# Shaping a minibinder for a Fis family regulator

The target is a Fis family transcriptional regulator from Burkholderia cepacia.

Target sequence: MSAKRARGLSRKYHLALATLRAGHANLEALARLFVAVGTAWDVHEARHGRNSAEQRNFEVGWNALLTYLEQLRANKPVHMSVSEAAVLEQLLTLHDTQLEVTPVQELRTANQHFARFLNLLRPSDTSTP

Starting binder sequence: MSIQERILKAFKAVFKKDPSLMLDIVRFLAKHVKNEEDMEKFLELLEKMVKSKNPKKVFEEFQ

Folding the sequences together gives this model.
């Protein structure tokens, strides 16, 4: 991936995190974080296996994102703790490195997995009772 | 509750029981869930995993 494109994706992901931290949670920002964290986890596992030192951070970050999605769909405030923000920042920083060195097709494949996950959970397909 | 809300609730419950399954479940979803019928079957799998003492075994036996 070109350095310019990698920087553009990095900015989008870090902005998404900042948006949630500021209390302006929305599905667009959350979806970007799901894709970034999920892709980072998928790429990291392929390189380092399931028992890496980073495994716990991915688990904490992913659980946090699932909780925020549940809150947002329920029209509840999203409350990101200081520790959750720190973990997500670490995961986005790890992903910044991956964007520079990981083959484009590997990143694209992982992105597609998490984009499909989010598409299935989009509120725009809700039906009312 | 919508099917999407049921899937999210079940997925979160499975993840809390065994976080190591997350990548495998997402990969399964991406490869095998293509329509509404598949979504209902996927939900049934997740709900079975939630009720199981060993969700990894349930997931592996489904494959």
């Amino acid at each position: 991936m070109s350095a310019k494109r990698a920087r553009g994706l990095s900015r989008k992901y870090h902005l998404a995190l900042a948006t949630l931290r500021a209390g302006h949670a929305n599905l667009e920002a959350l979806a970007r974080l799901f894709v970034a964290v999920g892709t980072a986890w998928d790429v990291h596992e392929a390189r380092h296996g399931r028992n890496s030192a980073e495994q716990r951070n991915f688990e904490v970050g992913w659980n946090a994102l699932l909780t925020y999605l549940e809150q947002l769909r329920a029209n509840k405030p999203v409350h990101m703790s200081v520790s959750e923000a720190a973990v997500l920042e670490q995961l986005l920083t790890l992903h910044d490195t991956q964007l520079e060195v990981t083959p484009v097709q590997e990143l694209r494949t992982a992105n597609q997995h998490f984009a499909r996950f989010l598409n299935l959970l989009r509120p725009s397909d809700t039906s009312t009772p | 509750m919508s099917i999407q809300e049921r899937i999210l609730k079940a997925f979160k419950a499975v993840f809390k029981k065994d976080p190591s399954l997350m990548l495998d479940i997402v990969r399964f979803l991406a490869k095998h869930v293509k329509n509404e019928e598949d979504m209902e079957k996927f939900l049934e799998l997740l709900e079975k995993m939630v009720k199981s003492k060993n969700p990894k075994k349930v997931f592996e036996e489904f494959q």

Every structure described here, and every gain, loss or lack of change, is a computational estimate rather than a measurement.

## The binder's helices and their charged neighbors

Round 1 changes the binder's leucine 8 to isoleucine and arginine 27 to glutamate. Leu8, in the first helix, rests against the target's Leu69, Glu70 and Leu121. Arg27, in the second, forms salt bridges with the target's Asp42 and Glu45, close to its like-charged Arg50.

The variant ranks far below the starting design, and no reliable pose emerges. A likely cause is that Glu27 would face two acidic side chains, turning attraction into repulsion.

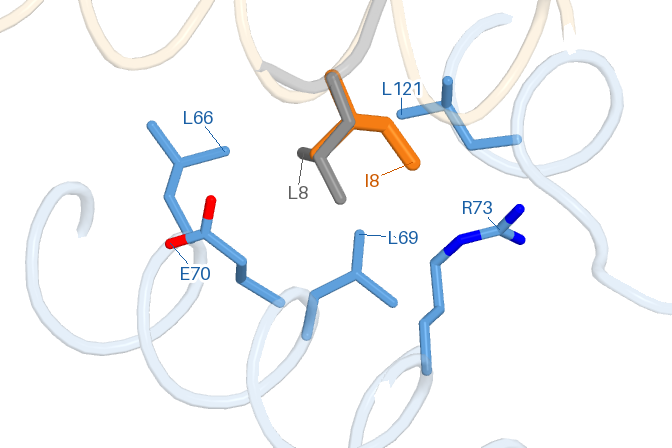
Leucine 8 to isoleucine, overlaid on the earlier pose, with the old side chain gray, the new one orange and target residues, including Leu69, Glu70 and Leu121, blue. The close-ups each come from a single predicted structure, whose polar contacts are dashed; the text follows the consensus of the predictions, so the two can differ.

Round 2, also made from the starting design, changes lysine 12 to isoleucine and leucine 29 to arginine. Lys12 touches the target's Leu66, hydrogen bonds to its Thr67 and pairs with its Glu70. Leu29 lies against target Arg116, Phe117 and Leu120.

The pair is predicted to be very damaging, and the binder cannot be placed with confidence. Isoleucine cannot make lysine's polar bonds, while arginine would bring charge to a largely greasy patch beside another arginine. Either could be responsible.

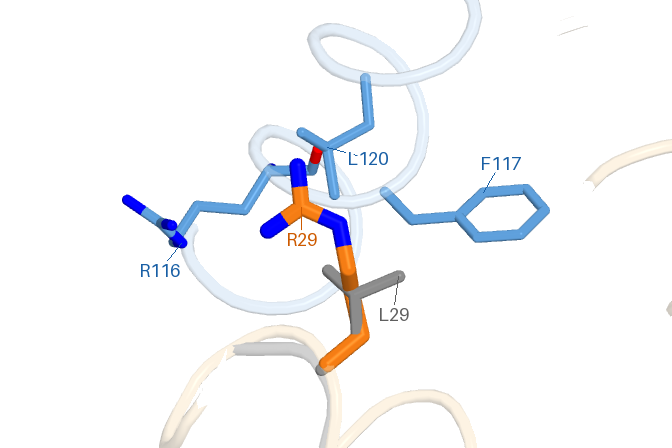
Leucine 29 to arginine, overlaid on the earlier pose beside target Arg116, Phe117 and Leu120.

Round 3 combines leucine 8 to isoleucine with methionine 39 to lysine. Leu8 meets the target's Leu69, Glu70 and Leu121, and Met39, in the binder's third helix, leans on target Leu120.

This design ranks better and becomes the current lead, carrying both replacements forward. Ile8 keeps its neighbors and adds target Arg73. Lys39 still lies along Leu120 and also hydrogen bonds to its backbone, plausibly because lysine offers both a greasy stem and a polar tip. The binder's Gln4 gains packing and a backbone hydrogen bond with target Arg122. Neither replacement can claim the credit alone, but Glu27 now looks the likelier culprit in round 1.

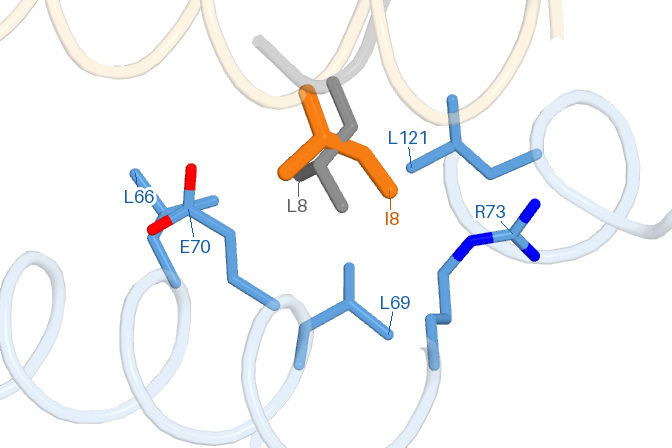
Leucine 8 to isoleucine among target Leu69, Glu70, Arg73 and Leu121.

## The target's aromatic patch

Round 4 changes valine 26 to arginine and glutamate 36 to lysine. Val26, in the second helix, nestles against the target's His113, Phe114 and Phe117, while Glu36, in the third, only grazes its Ser124.

The result ranks much lower than the current lead. Arg26 reaches target Gly38, Trp62 and Phe114 and pairs with Asp42, and Lys36 finds no lasting partner. The binder's Phe11 and Phe15 each lose a tryptophan contact, suggesting that the new salt bridge comes at the expense of core packing.

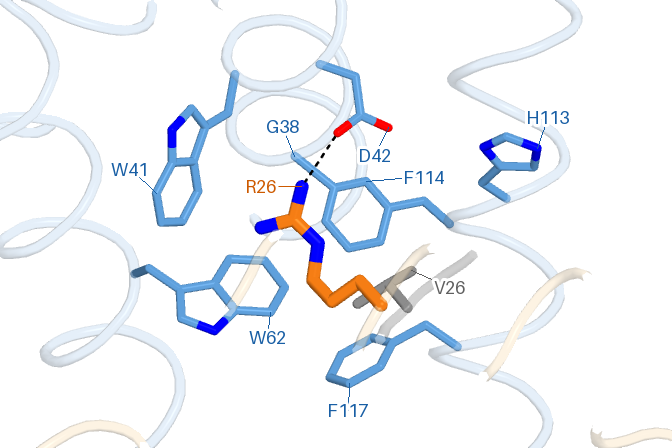
Valine 26 to arginine near target Asp42, Trp62, His113, Phe114 and Phe117.

Round 5 changes phenylalanine 11 to leucine and phenylalanine 15 to valine in the first helix. Phe11 sits against the target's Trp62, Leu66 and Phe117, and Phe15 against its Trp41, Glu59, Trp62 and Asn63.

Together they are predicted to destabilize the complex greatly. Leu11 loses Trp62, and Val15 merely brushes target Leu66. The smaller side chains probably cannot fill the space that the rings occupy beside the tryptophans.

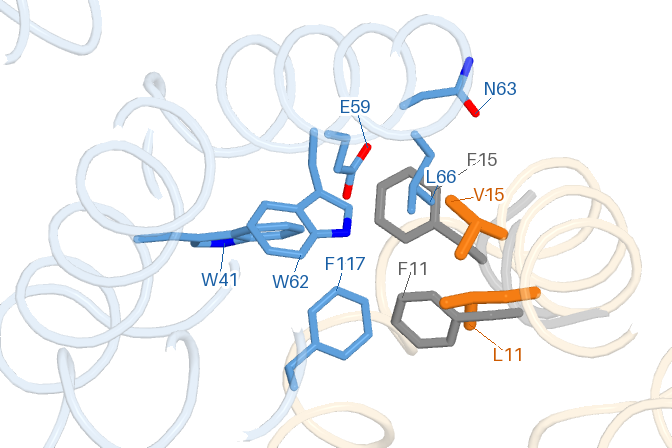
Phenylalanine 11 to leucine and phenylalanine 15 to valine, facing target Trp41, Trp62, Leu66 and Phe117.

In round 6 the replacements are isoleucine 7 to glycine and leucine 23 to threonine. Ile7 lightly touches the target's Leu121, and Leu23 lies across its Trp41, Asp42 and Glu45.

The design ranks far worse and has no dependable pose. Glycine may loosen the first helix, and the shorter, more polar threonine may cover Trp41 poorly.

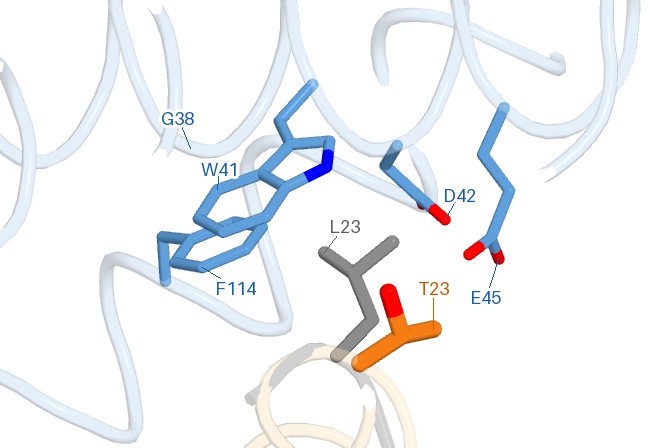
Leucine 23 to threonine, overlaid on the earlier pose near target Trp41, Asp42 and Glu45.

Round 7 changes phenylalanine 15 to leucine and methionine 22 to glutamine. Both old residues touch the target's Trp41 and Trp62, with Phe15 also reaching its Glu59 and Asn63, and Met22 its Phe114.

This combination is predicted to be very harmful. Leu15 only skims target Trp62 and Leu66, Gln22 keeps the tryptophans but loses Phe114, and the binder's Phe11 comes away from Trp62. Less hydrophobic bulk at the center is the likely problem.

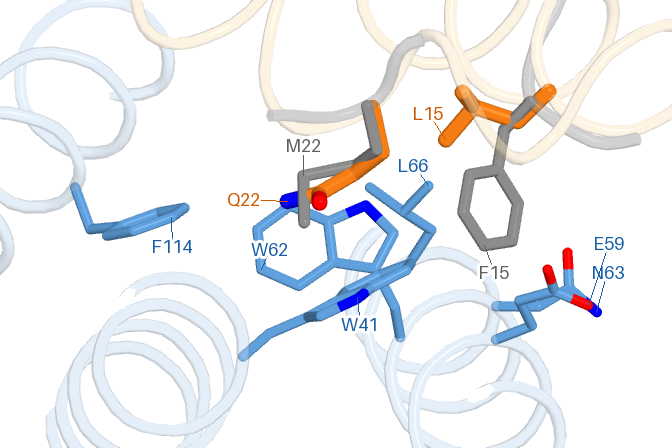
Phenylalanine 15 to leucine and methionine 22 to glutamine beside target Trp41, Trp62 and Phe114.

Round 8 tries glutamate 5 to glycine with methionine 22 to leucine. Glu5 has only a glancing contact with the target's Arg73, whereas Met22 fits among its Trp41, Trp62 and Phe114.

The variant ranks far lower. Gly5 remains marginal, and Leu22, like glutamine before it, misses Phe114. Methionine's long, unbranched shape may therefore matter as well as its greasiness, though glycine could also weaken the first helix.

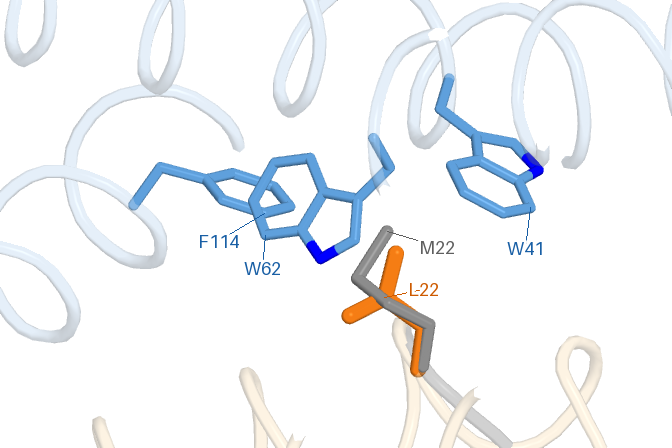
Methionine 22 to leucine among target Trp41, Trp62 and Phe114.

## The second helix and the rim around target Arg50

Round 9 changes leucine 23 to tyrosine and aspartate 24 to tyrosine. Leu23 contacts the target's Trp41, Asp42 and Glu45, and Asp24 forms a salt bridge with its Arg50.

The pair is predicted to be strongly damaging. Tyr23 meets target Trp41, Trp62 and Phe114, and Tyr24 hydrogen bonds to target Glu45 and Gln55. However, the salt bridge disappears, the pose shifts, and the binder's Gln4 and Ile8 lose packing. The large rings seem to win local contacts by displacing the rest of the binder.

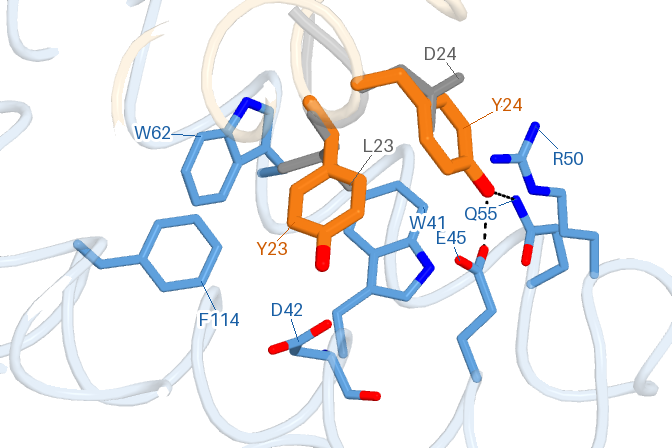
Leucine 23 and aspartate 24 to tyrosine near target Trp41, Glu45 and Arg50, with the old binder overlaid on the new pose.

Round 10 changes aspartate 24 to glutamate and valine 26 to leucine. Asp24 pairs with the target's Arg50, and Val26 rests on its His113, Phe114 and Phe117.

The design ranks much worse. Glu24 retains the salt bridge, while Leu26 trades His113 for target Trp62. The binder's Glu5 gains a salt bridge, but its Gln4 loses hold of target Leu121 and Arg122, and its Lys56 approaches the like-charged Arg50. As in round 4, position 26 may have little room for a longer side chain.

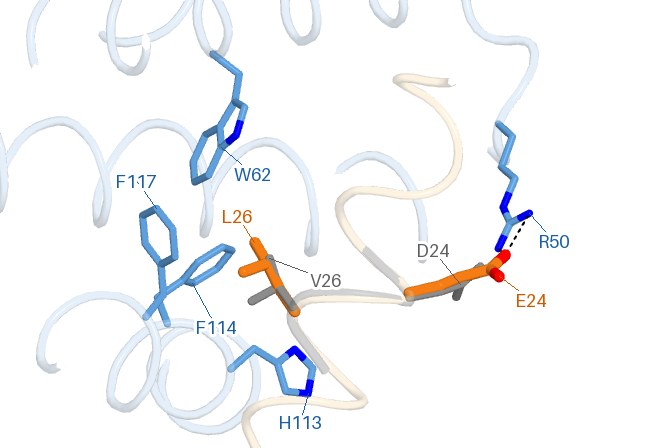
Aspartate 24 to glutamate and valine 26 to leucine, with target Arg50, Trp62, His113 and Phe114.

Round 11 brings together lysine 12 to leucine and leucine 23 to proline. Lys12 engages the target's Leu66, Thr67 and Glu70, and Leu23 its Trp41, Asp42 and Glu45.

These replacements are predicted to destabilize the complex severely. Leu12 touches Leu66 and Glu70 but makes no polar bonds, Pro23 loses Asp42, and the binder's Ser20 drops its hydrogen bond to target Arg50. Proline may distort the second helix, compounding the loss of lysine's bonds.

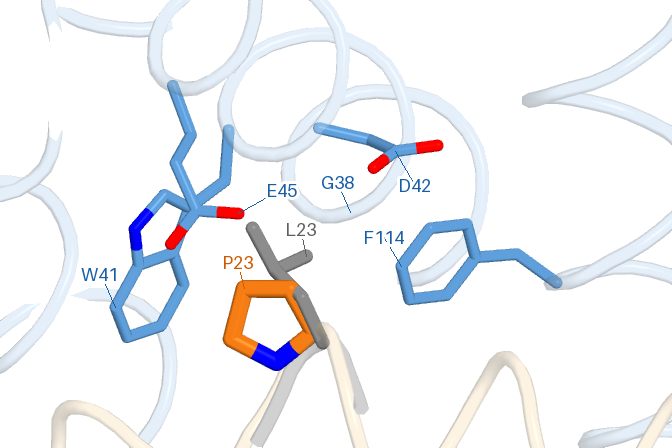
Leucine 23 to proline beside target Trp41, Asp42 and Glu45.

Round 12 changes glutamate 5 to aspartate and serine 20 to histidine. Glu5 scarcely reaches the target's Arg73, and Ser20, early in the second helix, makes a backbone hydrogen bond with target Arg50.

The pair is predicted to be advantageous, and this design becomes the current lead. Asp5 forms a salt bridge with Arg73, and His20 lies against target Arg50 and Gln55. The shorter acid may position its charge better, and the ring offers more surface than serine, though their contributions cannot be separated.

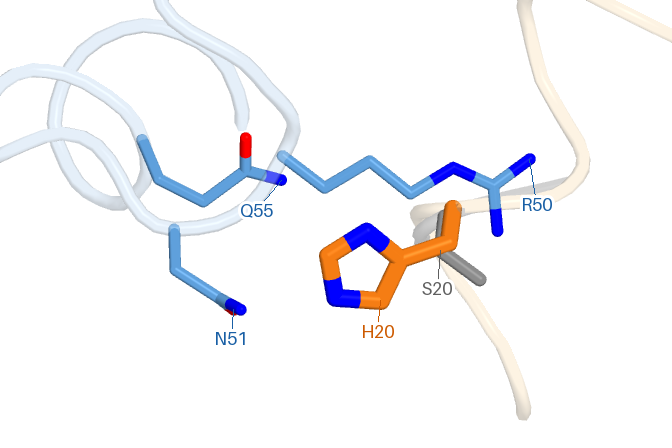
Serine 20 to histidine near target Arg50, Asn51 and Gln55.

## Binder position 20 and the edges of the interface

Round 13 changes proline 19 to alanine and histidine 20 to asparagine. Pro19 touches the target's Glu59, and His20 its Arg50 and Gln55.

The variant ranks lower than the current lead. Ala19 keeps Glu59, and Asn20 hydrogen bonds with both Arg50 and Gln55. Yet the pose shifts, parting binder Ile8 from target Glu70 and binder Leu29 from target Arg116. Those distant losses may outweigh the new bonds.

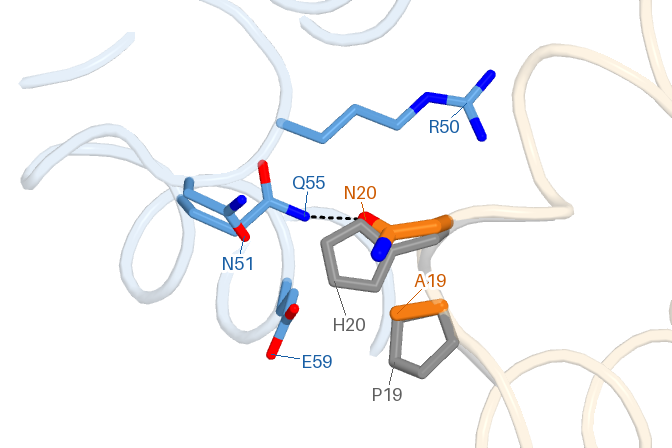
Proline 19 to alanine and histidine 20 to asparagine, facing target Arg50, Gln55 and Glu59.

Round 14 takes proline 19 to histidine and histidine 20 to glutamate, again replacing the residues that meet target Glu59, Arg50 and Gln55.

This is predicted to be highly harmful. His19 hydrogen bonds to Glu59 and Glu20 forms a salt bridge with Arg50, so the contacts look favorable and do not explain the result.

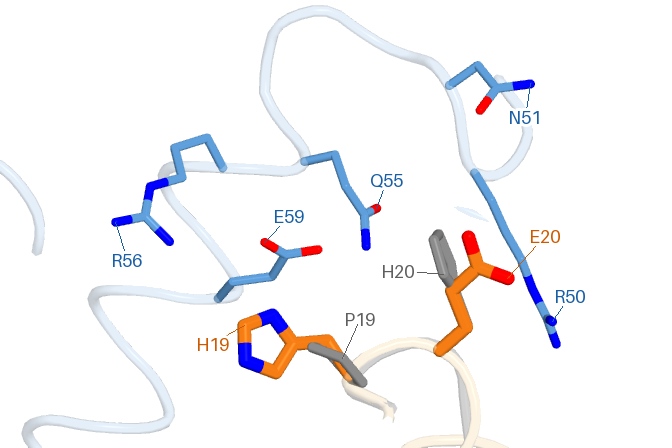
Proline 19 to histidine and histidine 20 to glutamate beside target Arg50, Gln55 and Glu59.

Round 15 pairs histidine 20 to asparagine with lysine 34 to arginine. His20 rests on the target's Arg50 and Gln55, while Lys34, in a binder loop, just brushes target Arg116.

The design ranks far worse and adopts a different pose. Asn20 now bonds to target Arg73, and Arg34 meets target Trp41 and Glu59. Such a relocation suggests that the original arrangement is less favored, without revealing which replacement is responsible.

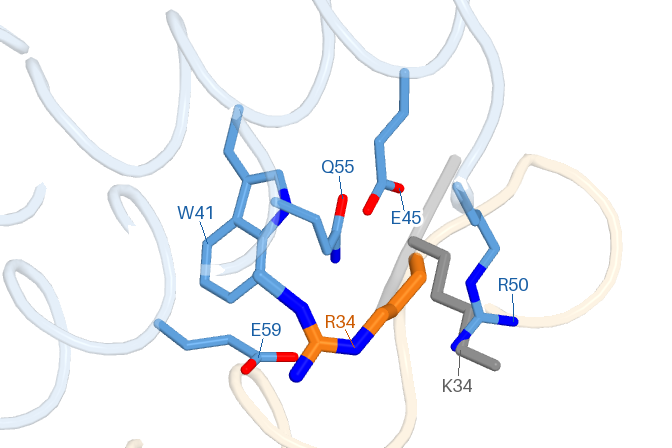
Lysine 34 to arginine near target Trp41 and Glu59, with the old binder overlaid on the new pose.

Round 16 changes lysine 12 to glutamate and histidine 20 to asparagine. Lys12 lies on the target's Leu66 and bonds with its Thr67 and Glu70, while His20 meets its Arg50 and Gln55.

The predicted damage is large. The binder sits differently, with Glu12 against target Leu27 and Glu28, and Asn20 bonded to target Arg73. In the old pose Glu12 would face the negative Glu70, which plausibly contributes to the move.

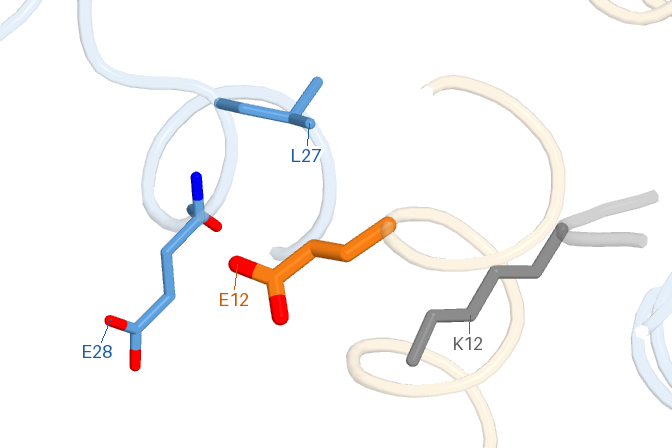
Lysine 12 to glutamate beside target Leu27 and Glu28, with the old binder overlaid on the new pose.

Round 17 changes glutamine 4 to glutamate and histidine 20 to asparagine. Gln4 touches the target's Leu121 and Arg122, hydrogen bonding to the latter's backbone, and His20 contacts target Arg50 and Gln55.

The variant ranks much lower. The pose shifts, Glu4 has no stable partner, and Asn20 only grazes target Arg73. Glutamate lacks glutamine's hydrogen bond donor, which may release this end. Asn20 is also suspect, since every design containing it moves, although it is never tested alone.

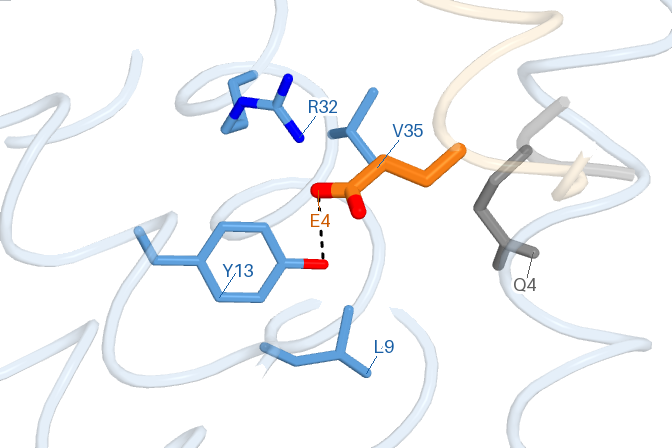
Glutamine 4 to glutamate, with target Leu9, Tyr13, Arg32 and Val35 and the old binder overlaid on the new pose.

## The interface as a whole

The best design comes from round 12 and ranks far above the start, with a confidently predicted interface. It carries glutamate 5 to aspartate, leucine 8 to isoleucine, serine 20 to histidine and methionine 39 to lysine.

Final binder sequence: MSIQDRIIKAFKAVFKKDPHLMLDIVRFLAKHVKNEEDKEKFLELLEKMVKSKNPKKVFEEFQ

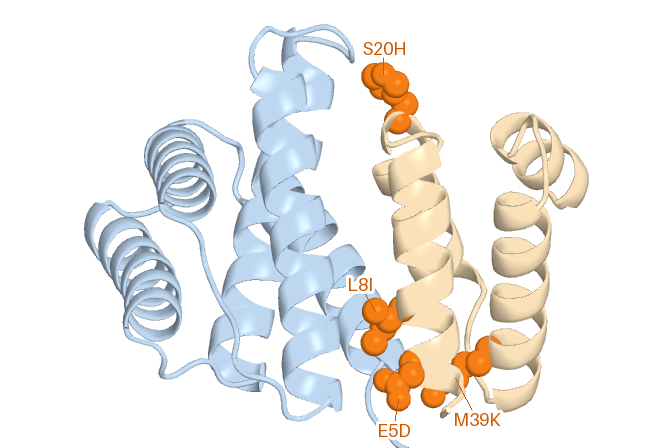
The final complex, with the target pale blue, the binder pale orange and side chains that differ from the start as orange spheres.

Because the replacements come in pairs, preferences at single positions are inferences. At the center, the predictions favor a closely fitted hydrophobic surface over the target's Trp41, Trp62, Phe114 and Phe117. The binder supplies it with aromatic rings at 11 and 15, a flexible methionine at 22, leucines at 23 and 29, and a compact valine at 26.

Around that core, they favor complementary charges: binder Lys12 with target Glu70, binder Arg27 with target Asp42, and binder Asp5 and Asp24 with target Arg73 and Arg50, respectively. The gains come toward the edges, where the favored binder has a branched hydrophobic residue at 8, a histidine ring at 20 and a long lysine at 39, while keeping a hydrogen bond donor at 4.

The predictions disfavor shrinking the central rings, crowding positions 23 and 26, putting charge into the hydrophobic patch, reversing paired charges, and introducing glycine or proline within the helices. Above all, they favor preserving the overall fit, since a new hydrogen bond or salt bridge does not appear to compensate for disturbed packing elsewhere.